Fitting a helical minibinder to a DUF4365 protein

An exposed helix of aromatic and methionine side chains, edged by charged groups and a partly polar loop, poses a mixed chemical problem: a partner must cover the oily surface while accommodating the polar atoms beside it. Here the site belongs to a bacterial DUF4365 domain-containing protein, and the partner is a two-helix minibinder of 75 residues.

Target sequence: MSQDEGFGVTDGAVYYDEYFAKMEFAMYGYEVYTAEVDDRGIDFVVRGQPGTFYEVQVKTVTDYNLAYINESKFRSDGTFLIALVRLVEAEPPEHYVFRGTDWPDPSGLLVRNLYEGKKSEAAYEVHLATSRMKELQHYRFDDAVARL

Starting binder: MNKKQRKLFLEGFQKFPEKAMEKDKEINERIEKVLEESDDEEENKKKIKALKKEFEDFMEKEFKKAVAELKEKLQ

Co-folded model of the target and the binder:
């Protein structure tokens, strides 16, 4: 929705991942508020205990593809969240949550890439690889939200 | 959620995107009819905005309903 620049774009597949993330937050007791139009890339807001509001941006990846957030859409603070929905064929969707303060990490899972000397905007990236799947589990939805 | 609860959650959730897809298709068909009916750009924009609002309201209602039903099922 916030990622959609036009109307009549796409079917239910576009809504699947955002609503999946929203619903899992709701199941964990968060109040969920939909952003109407937000050019900052925020998909929704959740309110948890003890009443803290978190801005959530949803990212979807398949397998080991790169997920990234351009610097202009990113906040390095504990109330900015990336909800990563990972799709693996023939398996249930995986859901991970990162805080803006999780970047960068020493393992190389969460990387800030400046792209110095290039025209690309700096980005905050999630580097998925078989070797990093164990570290990724630290950010599983249920573990991650327990730390909020 | 434990493993059993997550399985139930995933099973219950899957119906929601299907409902979203069906409503999105209905709303888009109605938008197309608005554009076929008239060349009045201002009136068309108003009608299309109302249709998109109807879609958003439908989705909010179905989301809240789905969450309530799943919470009851999972205890």
């Amino acid at each position: 929705m916030s990622q959609d620049e036009g109307f009549g774009v796409t079917d239910g597949a576009v809504y699947y991942d955002e609503y999946f993330a929203k619903m899992e937050f709701a199941m964990y007791g968060y109040e969920v508020y939909t952003a109407e139009v937000d050019d900052r890339g925020i998909d929704f807001v959740v309110r948890g205990q003890p009443g803290t509001f978190y801005e959530v941006q949803v990212k979807t990846v398949t397998d080991y593809n790169l997920a990234y957030i351009n610097e202009s859409k990113f906040r390095s603070d504990g109330t900015f969240l990336i909800a990563l929905v990972r799709l693996v064929e023939a398996e249930p969707p995986e859901h991970y949550v990162f805080r803006g303060t999780d970047w960068p990490d020493p393992s190389g899972l969460l990387v800030r890439n400046l792209y110095e000397g290039k025209k690309s905007e700096a980005a905050y990236e999630v580097h998925l690889a078989t070797s990093r799947m164990k570290e990724l589990q630290h950010y599983r939805f249920d573990d991650a939200v327990a730390r909020l | 959620m434990n493993k059993k609860q997550r399985k139930l959650f995933l099973e219950g959730f899957q119906k929601f995107p299907e409902k979203a897809m069906e409503k999105d298709k209905e709303i888009n068909e109605r938008i197309e009819k608005v554009l076929e009916e008239s060349d009045d750009e201002e009136e068309n924009k108003k009608k299309i905005k109302a249709l998109k609002k109807e879609f958003e309201d439908f989705m909010e209602k179905e989301f809240k309903k789905a969450v309530a039903e799943l919470k009851e099922k999972l205890q």

All structures and effects of mutation are inferred from computational prediction, and none is measured.

At the start, F9, L10, F13 and F16 on the binder's first helix cover a patch around target Y16, Y19, F20 and M23. On the second helix, F55 meets target Y15, F63 lies against target Y19, K22, M23 and A26, and L70, K71 and L74 gather around target M27. All mutations are in the binder.

Consider first M1G, F9S, F13Y and L70V. Together they are predicted to hurt binding greatly. The candidate cannot be placed reliably on the target, so only the old contacts offer clues. Binder F9 and F13 share target F20 and M23; removing one ring and adding a hydroxyl to the other plausibly disrupts this hydrophobic cluster.

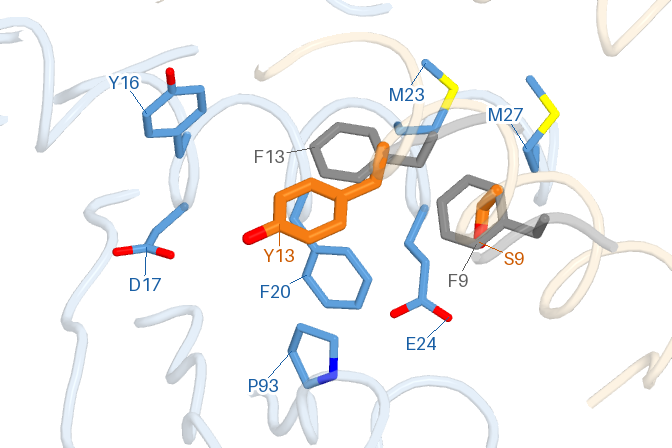
Binder F13Y and F9S near target Y16, F20, M23 and M27, with old side chains gray, new ones orange and target residues blue. Only one of the repeated predictions is pictured each time, with dashes for its possible hydrogen bonds; some don't hold up in repeat predictions, and the text doesn't count them.

The candidate with M21V and L70A is predicted to bind much less tightly than the start. Binder V21 only grazes target D11, G12 and Y15. Binder A70 still touches target M27, but the neighboring K71 loses its hydrogen bond to the backbone of target A26. Alanine may be too small to support this end of the interface.

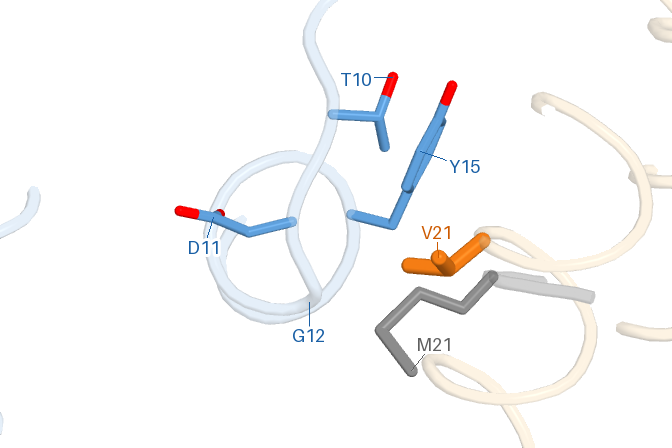
Binder M21V beside target D11, G12 and Y15.

For R6K, L10E, F13I and L70V, the computed result is a large loss of binding, with no dependable bound arrangement. Originally, binder R6 forms a salt bridge with target E24, and binder L10 rests against target F20 and P92. A carboxylate in that nonpolar spot is probably costly, especially with the ring at binder position 13 also gone.

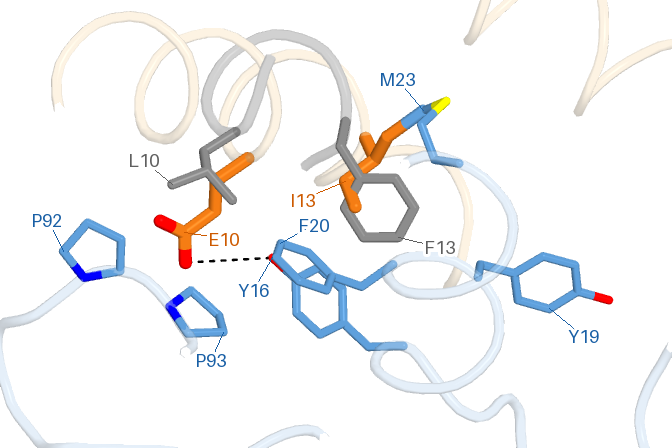
Binder F13I and L10E near target Y16, F20, M23 and P92.

Taken together, F55L, F63Q, K71F and L74M weaken predicted binding. Binder L55 scarcely reaches target Y15, and binder Q63 keeps target K22 and M23 but loses Y19 and A26. Reduced cover of the two tyrosines may outweigh new contacts along the target's loop.

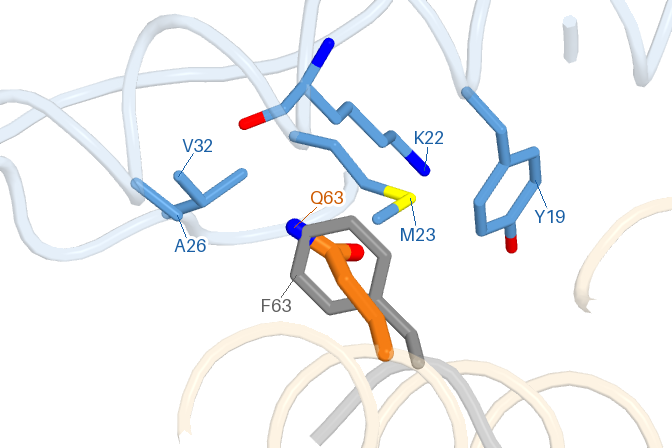
Binder F63Q beside target Y19, K22, M23 and A26.

The binder is next changed by R6K, F55H, F63L and A66G, and predicted binding is severely impaired. No trustworthy complex emerges. The mutations again remove the phenylalanines facing target Y15 and Y19, while glycine deletes a methyl group lying against target M23 and may loosen the binder's helix.

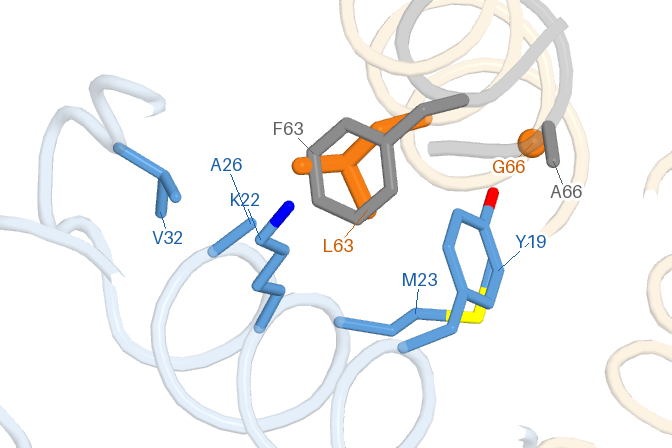
Binder F63L and A66G near target Y19, K22 and M23.

Now take K15S, M21Y, K45E and K52E. They leave predicted binding about the same. Unlike the methionine it replaces, binder Y21 hydrogen-bonds to target D11 and touches G12, while the other mutated positions make no lasting contact. An added hydrogen bond need not bring a net gain, since its partners must give up water. The start remains the best design so far.

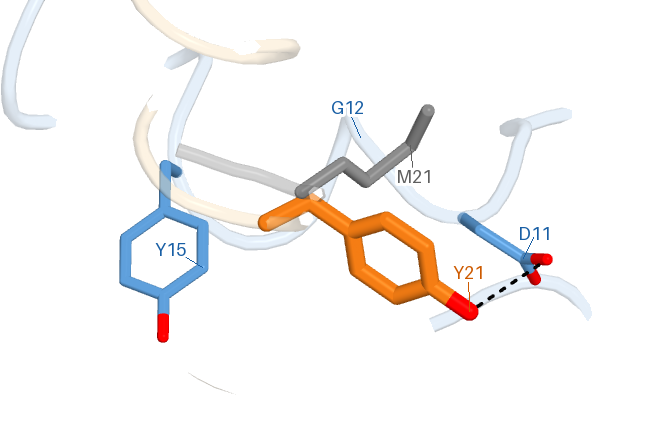
Binder M21Y beside target D11, G12 and Y15.

The candidate with Q14E, A20V, I48T and L74F is predicted to bind more tightly. Two previously idle binder positions engage: E14 hydrogen-bonds to target Y16, and V20 covers target G12, whose lack of a side chain allows close approach. Binder F74 keeps the contact with target M27, binder T48 has no steady partner, and binder D24 gains hydrogen bonds to target T10 and D11. The credit cannot be divided, and all four mutations are carried forward.

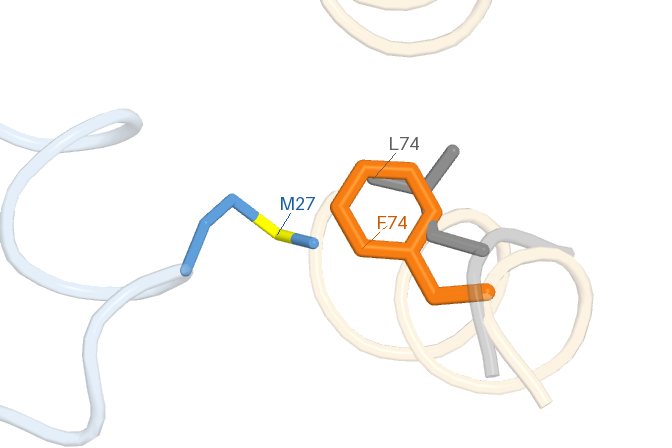
Binder L74F beside target M27.

With K3E and F55L, the result is a loss of predicted binding relative to this new best design so far. Binder position 3 makes no stable contact either way. Binder F55 lies against target T10 and Y15, whereas leucine only brushes V9 and Y15, and binder D24 loses its hold on target T10. The larger ring probably helps seat the target's loop.

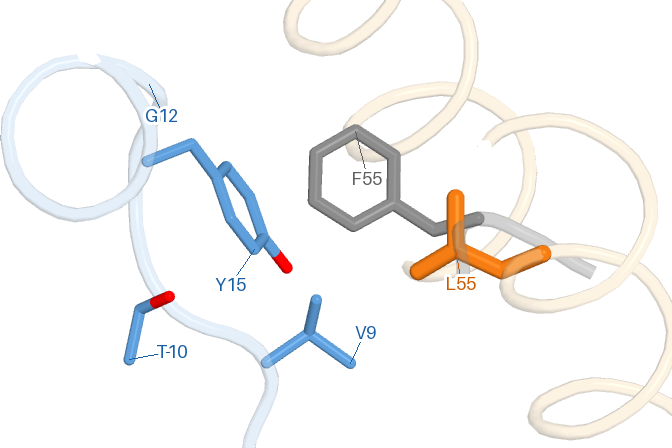
Binder F55L near target V9, T10 and Y15.

In combination, F63L, V67M, L70F and K71R make predicted binding far weaker, and the binder's placement becomes uncertain. The original residues follow the target helix from Y19 to M27. Removing bulk at one end of this row while adding it at the other may spoil the fit, although the surface stays largely hydrophobic.

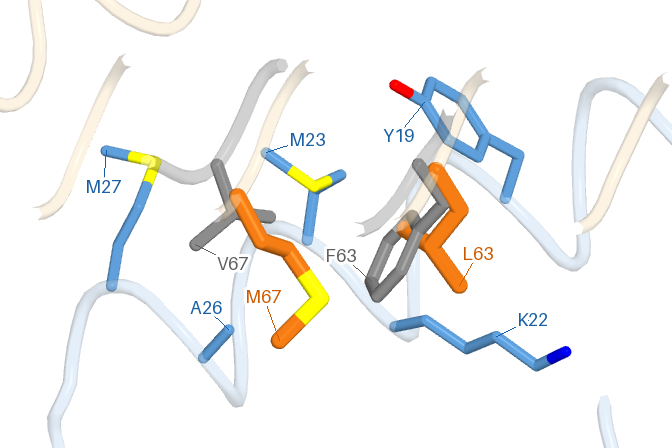
Binder F63L and V67M along target Y19, M23, A26 and M27.

When the binder receives L35E, K52R, K71R and F74Q, predicted binding is impaired. Binder E35 loses the leucine's contact with target F7, and binder R52 skims target G6 and F7 where lysine rested on G8. Binder R71 preserves the old contacts, but Q74 hardly reaches target M27. Replacing nonpolar side chains with polar ones at both ends of the site is a likely cause.

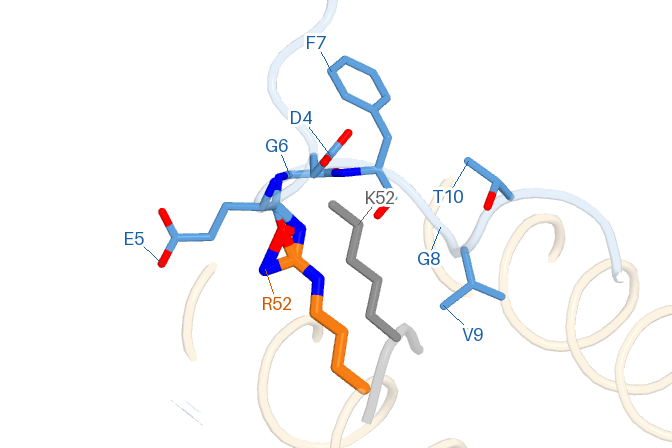
Binder K52R beside target G6, F7 and G8.

Consider L10V, F13I, N44V and E60Y. They are expected to hurt binding greatly. Binder V10 loses target F20 and barely reaches P92, while binder I13 loses target Y19. Faint contacts from binder positions 44 and 60 also vanish. The shorter, beta-branched residues at 10 and 13 seem unable to span the aromatic patch.

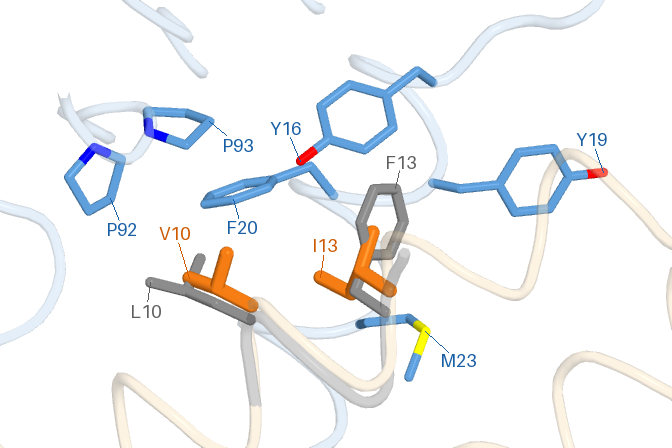
Binder F13I and L10V near target Y19, F20 and P92.

The F13L and F16R candidate is predicted to bind much less tightly than the best design so far. Binder L13 retains all the phenylalanine's partners, so contacts reveal no defect there. Binder R16 hydrogen-bonds to target Y19 but leaves M23, and binder K71 loses its bond to target A26. Flat rings may cover this patch better, though neither mutation is tested alone.

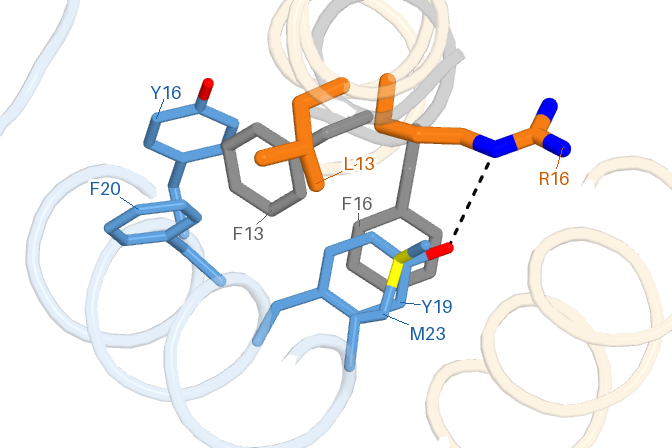
Binder F13L and F16R against target Y16, Y19, F20 and M23.

For L10N, E32L, F63K and K73L, the computed result is a large loss of binding, without a reliable model of the complex. Binder E32 and K73 have no regular target partners to lose. Suspicion therefore falls on the amide introduced opposite target F20 and P92, and on the positive charge introduced beside target K22.

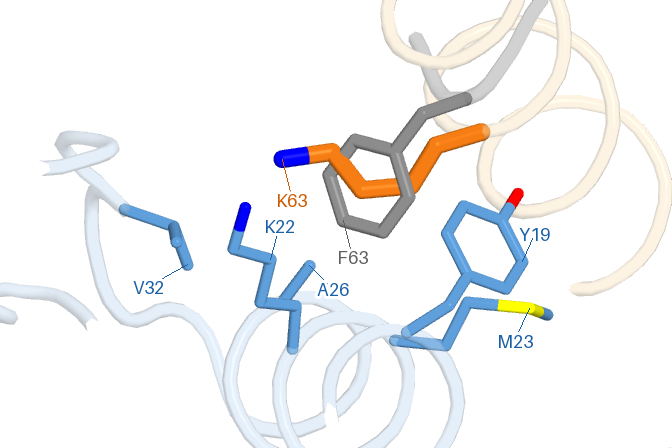
Binder F63K near target Y19, K22 and M23.

Taken together, P17W and N28E make predicted binding far stronger. Binder P17 touches only target Y16, whereas tryptophan spreads across target G12, A13, Y15 and Y16. The small glycine and alanine appear to leave room for its broad indole ring, and removing proline may also steady the binder's helix. Binder E28 trades the asparagine's hydrogen bonds to target T10 for glancing loop contacts, which makes W17 the likelier contributor. Both mutations are carried forward.

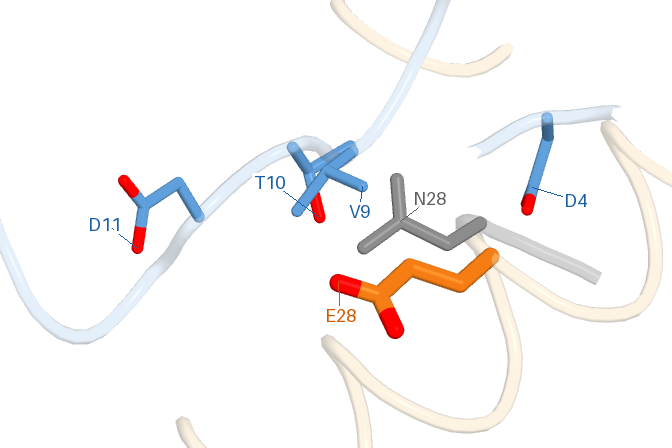
Binder N28E near target D4, V9, T10 and D11.

This binder is then changed by R6V, F13Y, D24E and E56W, and predicted binding declines. Binder Y13 keeps its packing and adds hydrogen bonds to the backbone of target Y16 and F20, while binder W56 settles against target Y15. However, binder V6 loses the salt bridge to target E24, and binder E24 lacks the aspartate's hydrogen bonds to target T10 and G12. These losses may outweigh the additions.

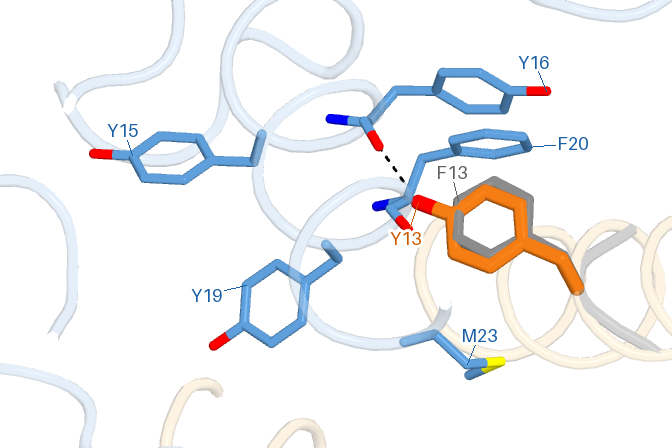
Binder F13Y among target Y16, Y19, F20 and M23.

Now take E28N and F63M. They leave predicted binding essentially unchanged and are not kept. Binder N28 regains its hydrogen bonds to target T10, and binder M63 reaches target Y19, K22 and M23 as phenylalanine does, perhaps because it is long, flexible and nonpolar. The result supports W17 as the source of the earlier gain, although the two present mutations could offset each other.

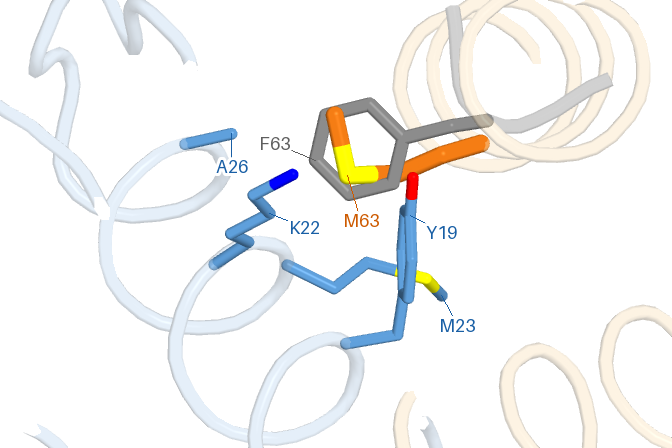
Binder F63M beside target Y19, K22 and M23.

The best design overall carries Q14E, P17W, A20V, N28E, I48T and L74F, and is predicted to bind far better than the start, with a confidently modelled interface.

Final binder: MNKKQRKLFLEGFEKFWEKVMEKDKEIEERIEKVLEESDDEEENKKKTKALKKEFEDFMEKEFKKAVAELKEKFQ

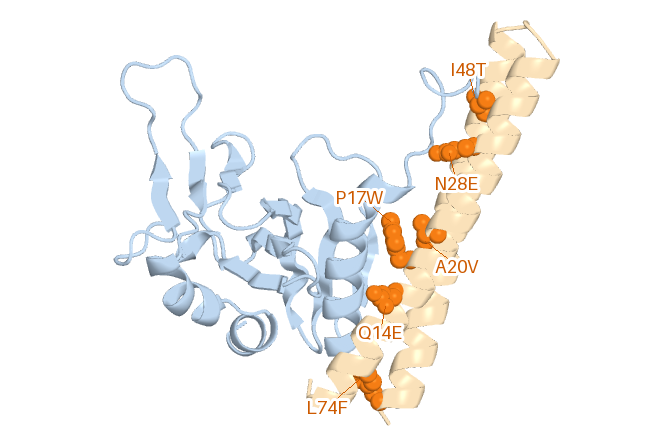
The final complex, with the target pale blue, the binder pale orange and side chains that differ from the start as orange spheres.

The predictions favor broad nonpolar cover of the target helix. On the binder, this means aromatic rings at 9, 13 and 16 with leucine at 10, tryptophan at 17 over target G12 and A13, and phenylalanine at 55 against target Y15. Binder position 63 suits phenylalanine and appears to accept methionine, while leucine at 70 and a large hydrophobic residue at 74 cover target M27. Around this core, the favored design keeps binder R6 paired with target E24 and binder D24 bonded to target T10 and G12. Because the mutations come in groups, each preference is an inference, but the pattern argues against shortening core side chains, putting polar or charged groups at binder positions 10 and 63, and giving up packing for an extra hydrogen bond.